A lysine stood in the middle of the site, projecting from a helix between a small glycine and an exposed phenylalanine. It belonged to our target, a HEAT repeat domain-containing protein from Providencia.

The target sequence: MDKVIVGMLTKLTFRVNDEIKIAAISALGDFKATIEYNDAIIRIIDLCQDPNKEVAVSAINTLSKLSIYFLHSSLPKH

The starting antibody Fv: VH: EVKLEESGGGLVQPGGSLKLSCAASGFTLSFYDMSWVRQTPDKRLELVAATLGDFDIPYYPDSVKGRFTISRDRAKNTLYLQMSSLKSEDTAMYYCTRLERSGRIQRMYWGQGTLVTVSA VL: DIVMTQSQKFMSTSVGDRVTVTCKASQNVDGDFAWYQQKPGQSPKGLIYSASNRFSGVPDRFIGSGSGTDFTLTISNVQSGDLAEYFCQQLYEDPYTFGAGTKLELK

Predicted starting complex, target first:
Amino acid sequence: MDKVIVGMLTKLTFRVNDEIKIAAISALGDFKATIEYNDAIIRIIDLCQDPNKEVAVSAINTLSKLSIYFLHSSLPKH
Amino acid sequence: EVKLEESGGGLVQPGGSLKLSCAASGFTLSFYDMSWVRQTPDKRLELVAATLGDFDIPYYPDSVKGRFTISRDRAKNTLYLQMSSLKSEDTAMYYCTRLERSGRIQRMYWGQGTLVTVSA
Amino acid sequence: DIVMTQSQKFMSTSVGDRVTVTCKASQNVDGDFAWYQQKPGQSPKGLIYSASNRFSGVPDRFIGSGSGTDFTLTISNVQSGDLAEYFCQQLYEDPYTFGAGTKLELK
């Protein structure tokens, strides 16, 4: 379930439509499970440099949300 | 240089099985969305199996669901299509494809194809 | 599934002419759309991604346009090497579906 949701949201960040992109980025930030998937994290980091400022700001805010989940982790990430 | 090389096609009777291989070079296959697209004799193109990158989530259309299985071997950098219960309608050129995604780019790359013929 | 319709199966042209190949999606696909060229005996090759961006090495005379449901590929100053089959594809939702193709012929 979590893998499918995070995977589909990550895929939606490649849509041409920037409103869909932003919605997907924001939804990834609301899922604690996102921190377990390197492809999702790498994609969000890449989006921080998107030429559309609203997309970039959304990606930056999403990384901030996700950082809270890293702080609660009791194990090193691989 | 990015290359996709398909193999394993051939002539098979209805009800038979084949396993297609796609050897990838110049990139790490598991980092990309990979798929199999077939072209029937009337030139129609149809995606018959896909997998979502590192998530490894397969997709199959109803025409092949339960008969075809996409998989990959990370050590060999190779994508597979296991085909079973083959029908004459499955006769086609089978292409391995890679969807490159980076920044704002979505680009599909195609191999050269391997021919599968299903006939009595 | 989203149906991609290329209403023209064949188009006749002459070297130096301008041709327009059309493709219509059965529902909105925004700009998640591509064009491919296939020459006899070859696999498809990318021409246009994201509705209007040329793949690397594609000449400026290939112009993709459209969004939503109606898309066109315009080939200006047609060369003999452009005589091929052209396929459209949507990349909006699974399965990523293709048009039936438009074959460009001399005369």
């Amino acid at each position: 379930m979590d893998k499918v949701i995070v995977g589909m949201l990550t895929k939606l960040t490649f849509r041409v439509n920037d409103e869909i992109k932003i919605a997907a980025i924001s939804a990834l930030g609301d899922f604690k499970a996102t921190i377990e998937y390197n492809d999702a994290i790498i994609r969000i980091i890449d989006l921080c440099q998107d030429p559309n400022k609203e997309v970039a700001v959304s990606a930056i805010n999403t990384l901030s949300k996700l950082s809270i989940y890293f702080l609660h982790s009791s194990l090193p990430k691989h | 240089e990015v290359k996709l090389e398909e193999s394993g096609g051939g002539l098979v009777q209805p009800g038979g099985s084949l396993k297609l291989s796609c050897a990838a070079s110049g990139f790490t296959l598991s980092f990309y969305d990979m798929s199999w697209v077939r072209q029937t004799p009337d030139k129609r193109l149809e995606l018959v199996a896909a997998t979502l990158g590192d998530f490894d989530i397969p997709y199959y259309p109803d025409s092949v669901k339960g008969r075809f299985t996409i998989s990959r071997d990370r050590a060999k950098n190779t994508l597979y299509l296991q085909m079973s219960s083959l029908k004459s309608e499955d006769t086609a050129m089978y292409y391995c494809t890679r969807l490159e995604r980076s920044g704002r780019i979505q680009r599909m790359y195609w191999g050269q194809g391997t021919l599968v013929t299903v006939s009595a | 599934d989203i149906v991609m319709t290329q209403s023209q199966k064949f188009m006749s042209t002459s070297v130096g002419d301008r041709v327009t190949v059309t493709c219509k999606a059965s529902q909105n696909v925004d700009g998640d759309f591509a064009w491919y060229q296939q020459k006899p005996g070859q696999s498809p090759k990318g021409l246009i991604y994201s509705a209007s961006n040329r793949f690397s090495g594609v000449p400026d005379r290939f112009i993709g346009s459209g969004s939503g449901t109606d898309f066109t590929l315009t080939i200006s100053n047609v060369q003999s090497g452009d005589l091929a089959e052209y396929f459209c594809q949507q990349l909006y939702e699974d399965p990523y579906t293709f048009g039936a193709g438009t074959k460009l012929e001399l005369k």

Numbering runs sequentially along each chain, not by an antibody scheme. Every structure and binding outcome here was computed, not measured.

That lysine, target Lys11, initially met heavy-chain Leu52 and light-chain Asp94 and Tyr96. To one side, heavy-chain Phe55 lay over target Gly7. To the other, heavy-chain Arg101 touched target Phe14, while light-chain Asp32 and Tyr92 held target Arg15. Each variant was compared with the best design so far, the reference.

## Variant 1

Heavy-chain F55Y + L99Q + S102R made the modelled interaction stronger. Tyr55 kept most of the old ring's packing, and its hydroxyl added hydrogen bonds to target Thr10 and Asp39. Position 99 made no steady contact and 102 only grazed the target, so the tyrosine seemed the likeliest contributor, though it was not isolated. All three replacements entered the reference.

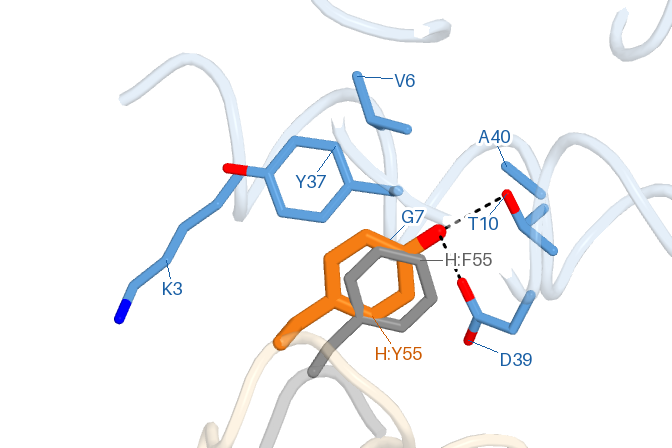
Heavy-chain F55Y, old side chain gray and new orange, with target residues including Thr10, Tyr37 and Asp39 in blue. Each close-up shows one of several predicted models, with close polar atoms joined by dashes; only those that persist from model to model count as bonds in the text.

## Variant 2

With heavy-chain S30V + R101Y and light-chain Y92D, the modelled interaction became much weaker. Ser30 had no lasting contact, but Arg101 had rested on target Phe14, and Tyr92 had packed against and hydrogen-bonded to target Arg15. No reliable pose emerged, so the new contacts were unknown.

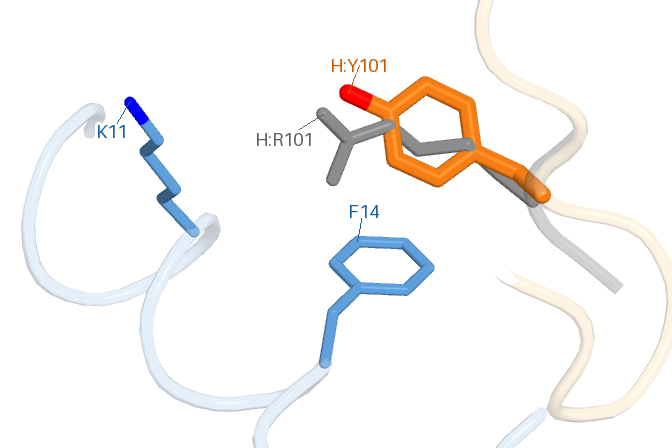
Heavy-chain R101Y beside target Lys11 and Phe14.

## Variant 3

Heavy-chain G53R + D54N with light-chain Y96W greatly weakened the modelled interaction, leaving the pose uncertain. Gly53 and Asp54 had sat beside target Asp39, and Tyr96 against target Lys11. Asparagine removed a like-charge pairing, but the bulkier arginine or tryptophan may have crowded the interface.

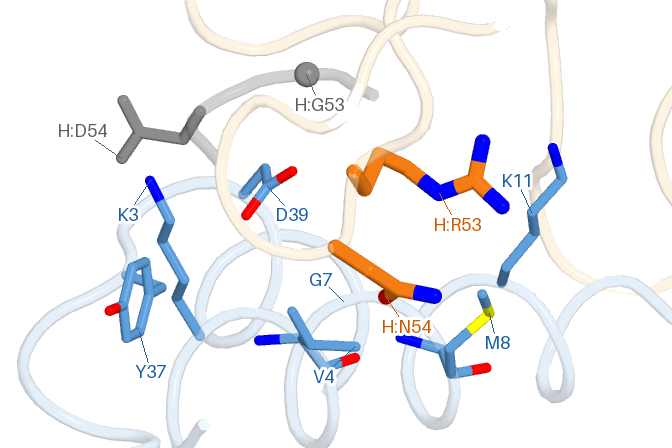
Heavy-chain G53R + D54N, laid onto the reference pose, near target Lys3, Tyr37 and Asp39.

## Variant 4

Heavy-chain R101Y with light-chain Y92D gave a much weaker modelled interaction and no dependable pose. Changing these partners of target Phe14 and Arg15 was therefore enough to cause a loss without heavy-chain S30V, although their separate effects remained unknown.

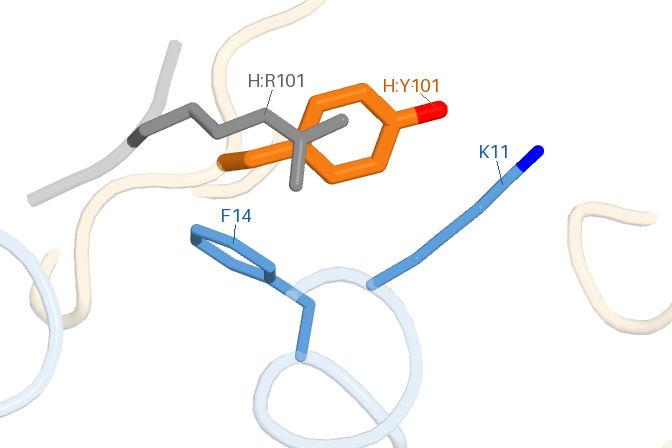
Heavy-chain R101Y with target Lys11 and Phe14.

## Variant 5

After heavy-chain I57V and light-chain D30G + D32E, the modelled interaction was far weaker. Ile57 had covered target Lys3 and Val4, and both aspartates had formed salt bridges with target Arg15. Removing one charge and extending the other may have upset that pairing, but the complex could not be placed reliably.

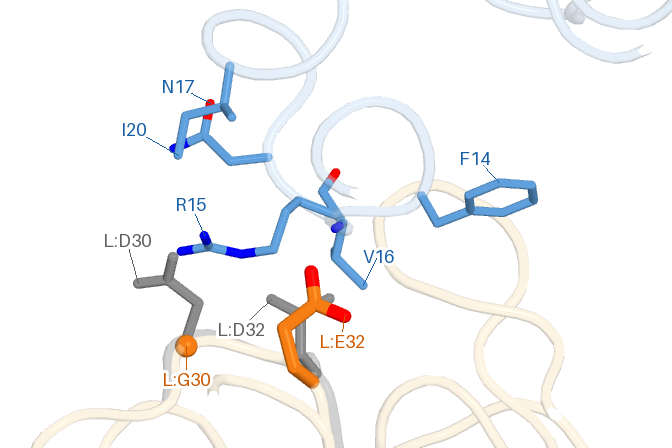
Light-chain D30G + D32E, laid onto the reference pose, near target Arg15 and Val16.

## Variant 6

Heavy-chain F31H with light-chain D32W weakened the modelled interaction sharply, and no clear pose remained. Phe31 had touched target Asn38 and Ile42. Asp32 had engaged both the charge of target Arg15 and the backbone of target Val16, a double role that a bulky, neutral tryptophan probably could not fill.

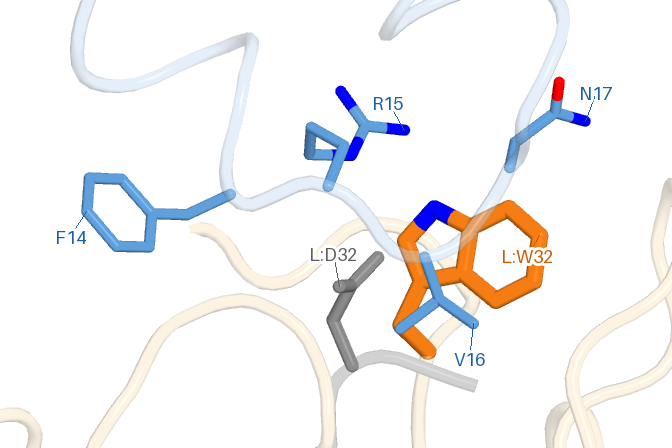
Light-chain D32W beside target Arg15 and Val16.

## Variant 7

Light-chain D30K + Y92E + D94S left the modelled interaction much weaker and the pose unresolved. The replacements removed the acids paired with target Arg15 and Lys11, along with the ring against that arginine. Lysine at position 30 may also have turned attraction into repulsion.

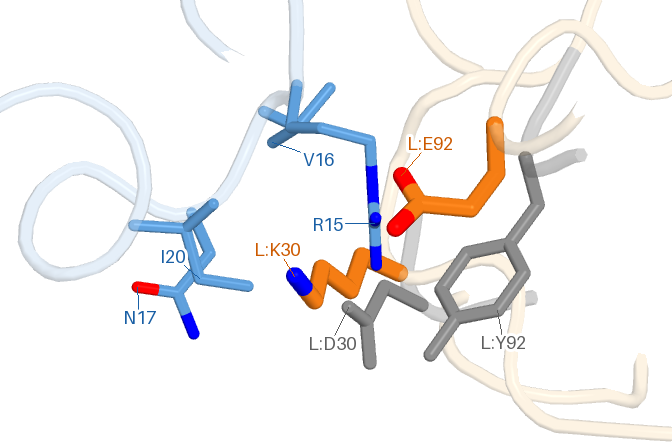
Light-chain D30K + Y92E, laid onto the reference pose, near target Arg15 and Asn17.

## Variant 8

Heavy-chain Y55F + R101V with light-chain Y92D produced a far weaker modelled interaction. Position 55 lost its hydroxyl, while the partners of target Phe14 and Arg15 both shrank. Without a trustworthy pose, these effects could not be separated.

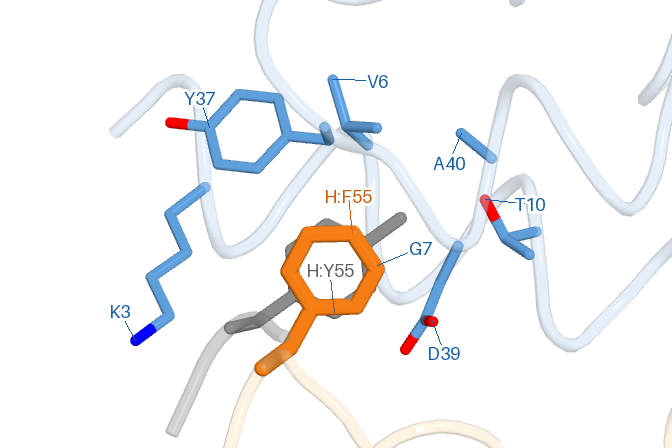
Heavy-chain Y55F among target Thr10, Tyr37 and Asp39.

## Variant 9

With heavy-chain Y55F + Q106I and light-chain Y92D, the modelled interaction again became much weaker, with no settled pose. Tyr55 had hydrogen-bonded to target Thr10 and Asp39, and Gln106 to the backbone of target Phe14. Neither new side chain could do so. Every variant carrying Y92D had also lost ground, though always alongside other replacements.

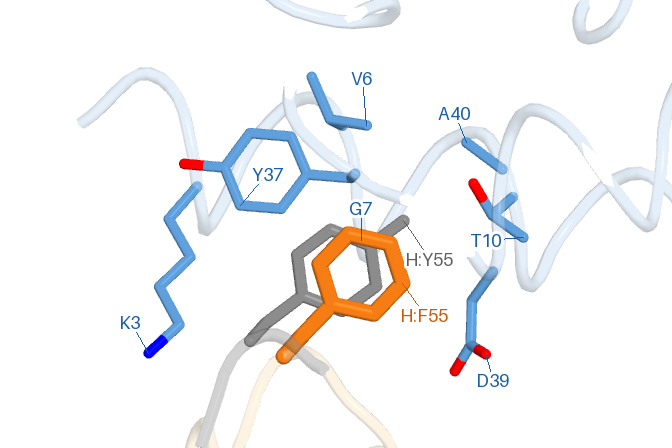
Heavy-chain Y55F near target Gly7, Thr10 and Asp39.

## Variant 10

Heavy-chain G53V with light-chain Y92S + Y96H made the modelled interaction far weaker. The tyrosines against target Arg15 and Lys11 gave way to smaller residues, while valine added bulk near target Asp39. Lost packing and loop strain were both plausible, but the pose was too uncertain to tell.

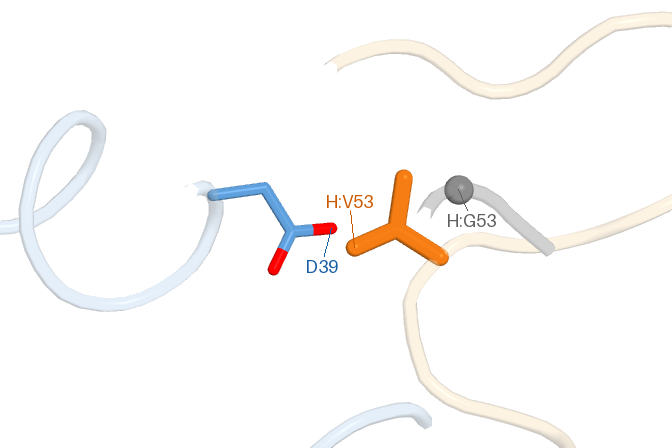
Heavy-chain G53V, laid onto the reference pose, beside target Asp39.

## Variant 11

Heavy-chain D54H + Y55H with light-chain D32N greatly weakened the modelled interaction and yielded no credible pose. The histidines replaced two hydrogen-bonding partners of target Asp39. Asparagine kept the size of Asp32 but lacked the charge for its salt bridge to target Arg15, so both ends of the interface may have suffered.

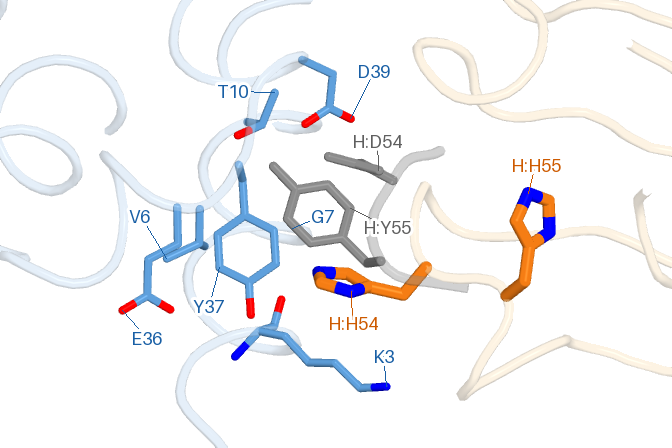
Heavy-chain D54H + Y55H, laid onto the reference pose, near target Tyr37 and Asp39.

## Variant 12

After heavy-chain Y55L + R101N and light-chain D30Y, the modelled interaction was much weaker. Leucine lacked the ring and hydroxyl that had met target Tyr37 and Asp39, asparagine offered target Phe14 less surface, and tyrosine could not form a salt bridge with target Arg15. No pose was reliable enough to show which mattered.

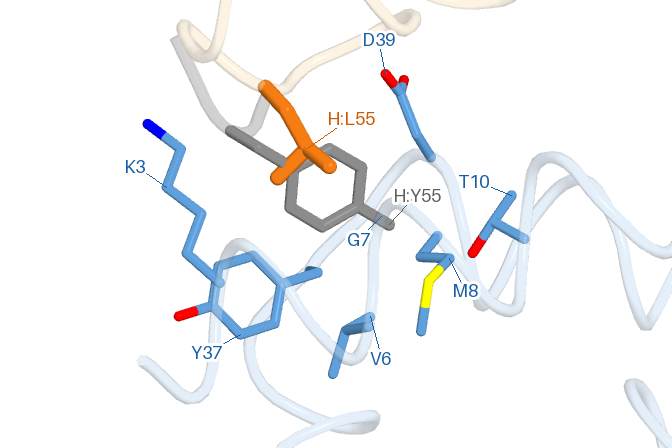
Heavy-chain Y55L among target Val6, Gly7 and Tyr37.

## Variant 13

Heavy-chain L29P + R101Y made the modelled interaction much stronger, and this variant became the reference. Tyr101 still lay against target Phe14 and added a hydrogen bond to target Lys11, chemistry that plausibly suited an aromatic beside a lysine better than a positive arginine did.

The pose shifted, bringing heavy-chain Phe31 onto target Thr10, Lys11 and Phe14, while heavy-chain Tyr55 lost its bond to that threonine. Position 29 had no steady contact before or after, but proline may have reshaped its loop, so the credit belonged to the pair. The result also pointed to light-chain Y92D as the likelier problem in variants 2 and 4.

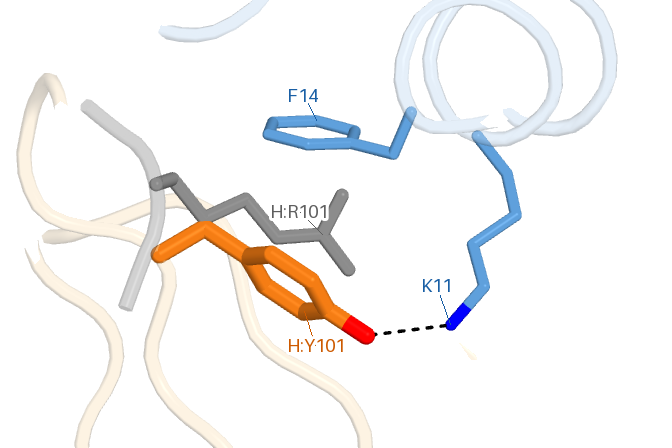
Heavy-chain R101Y next to target Lys11 and Phe14.

## Variant 14

Heavy-chain F31T with light-chain Y92T left the modelled interaction essentially unchanged, and the reference stayed. Thr31 kept contact with target Phe14 and reached target Arg43, giving up the ring's other contacts. Thr92 packed against target Arg15 in place of a backbone hydrogen bond. Apparently neither ring was indispensable in this setting.

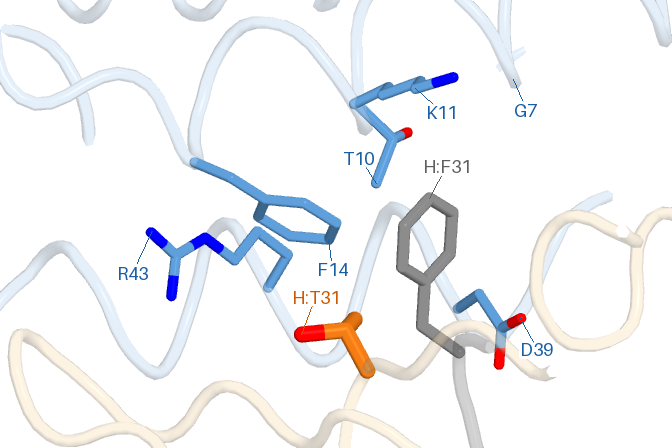
Heavy-chain F31T near target Lys11, Phe14 and Arg43.

## Variant 15

With heavy-chain Y55F + R104K, the modelled interaction became much weaker. Phe55 kept all of the tyrosine's packing partners but lost the hydrogen bond to target Asp39. Position 104 only brushed the target before and after, which suggested, without proving, that the missing hydroxyl mattered more.

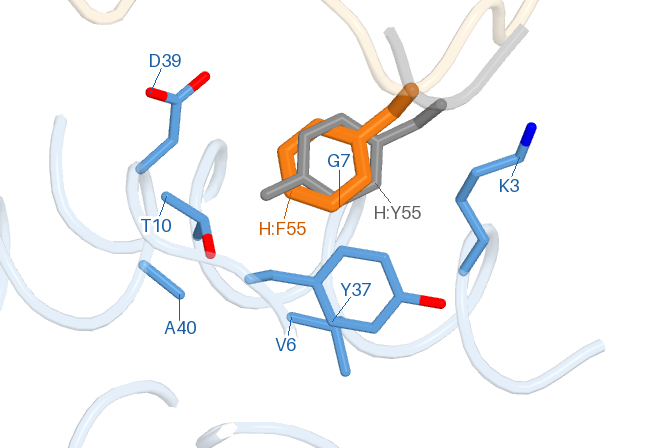
Heavy-chain Y55F beside target Val6, Tyr37 and Asp39.

## Variant 16

Heavy-chain D54P with light-chain G31Y + S50N sharply weakened the modelled interaction. Both light-chain replacements gained packing on target Val16, but Pro54 touched target Asp39 instead of making a backbone hydrogen bond to target Lys3. Heavy-chain Asp56 lost its salt bridge to that lysine, and light-chain Asp32 its bond to the Val16 backbone. The extra packing seemingly could not repay those polar losses.

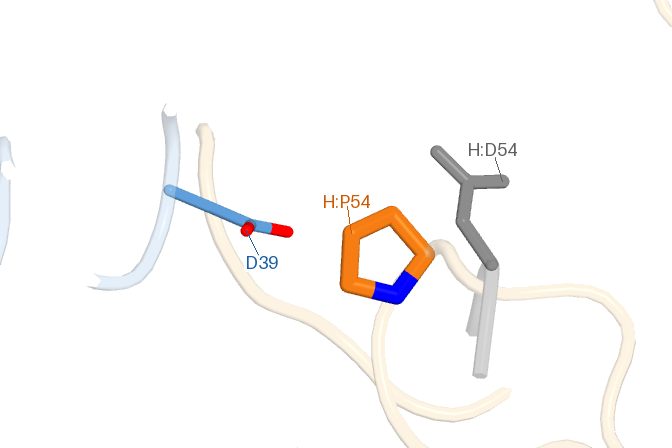
Heavy-chain D54P beside target Asp39.

## Variant 17

Heavy-chain Y55A with light-chain D32F gave a far weaker modelled interaction and no convincing pose. Alanine removed the ring between target Gly7 and Tyr37, and phenylalanine removed the charge facing target Arg15, probably loosening two anchors at once.

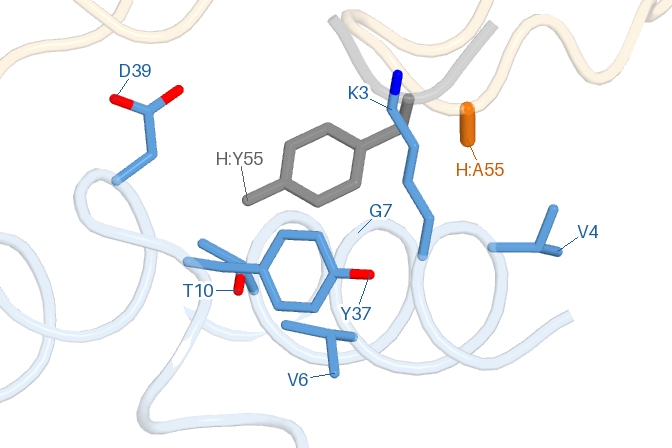
Heavy-chain Y55A among target Gly7, Tyr37 and Asp39.

## Variant 18

Light-chain D32E + Y92E made the modelled interaction weaker, even though both glutamates formed salt bridges with target Arg15. Position 32 lost its packing on target Val16, and the pose shifted, drawing heavy-chain Phe31 away from target Lys11 and Phe14. The added charge pair may have come at the expense of fit elsewhere.

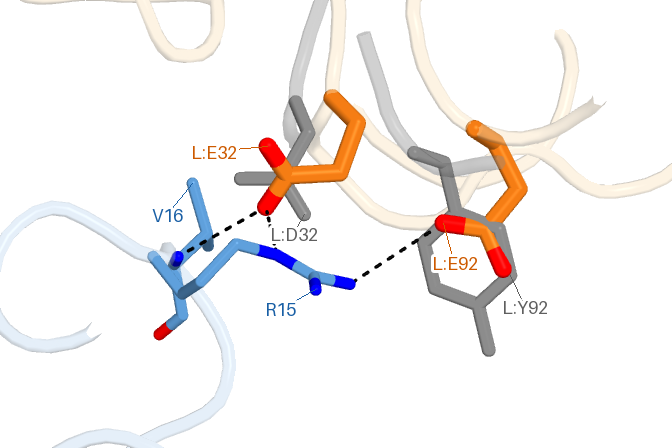
Light-chain D32E + Y92E beside target Arg15 and Val16.

## What the predictions favored

The best design was variant 13, carrying heavy-chain L29P + F55Y + L99Q + R101Y + S102R, with a modelled interaction much stronger than at the start.

Its sequence: VH: EVKLEESGGGLVQPGGSLKLSCAASGFTPSFYDMSWVRQTPDKRLELVAATLGDYDIPYYPDSVKGRFTISRDRAKNTLYLQMSSLKSEDTAMYYCTRQEYRGRIQRMYWGQGTLVTVSA VL: DIVMTQSQKFMSTSVGDRVTVTCKASQNVDGDFAWYQQKPGQSPKGLIYSASNRFSGVPDRFIGSGSGTDFTLTISNVQSGDLAEYFCQQLYEDPYTFGAGTKLELK

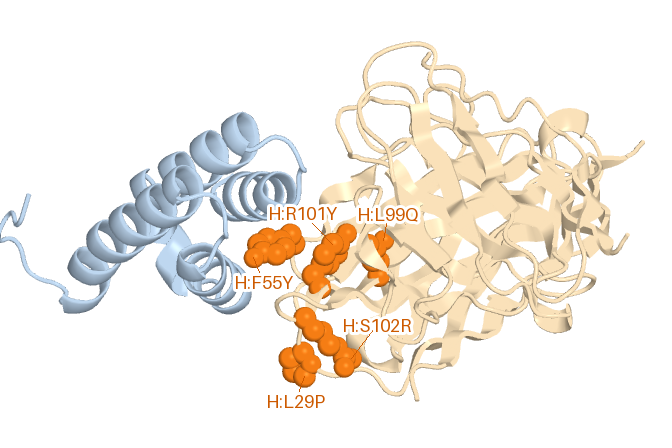
The whole final complex, target pale blue and binder pale orange, with side chains that differ from the start as orange spheres.

The predictions favored three anchors. Tyrosine at heavy-chain 55 laid a ring over target Val6, Gly7 and Tyr37 and offered a hydroxyl to target Asp39. Tyrosine at heavy-chain 101 served both target Phe14 and Lys11. A short acid, light-chain Asp32, held target Arg15 and the Val16 backbone.

Around them, heavy-chain Asp33 and Asp56 paired with target Lys11 and Lys3, while heavy-chain Phe31, Leu52 and Ile57 supplied hydrophobic packing. Heavy-chain 31 and light-chain 92 tolerated threonine together.

Because replacements always came in groups, the warnings remained inferences. The predictions argued against replacing heavy-chain Tyr55 or light-chain Asp32, even with close relatives, against disturbing the loop at heavy-chain Gly53 and Asp54, and against an acid at light-chain 92, however inviting the target's nearby arginine looked.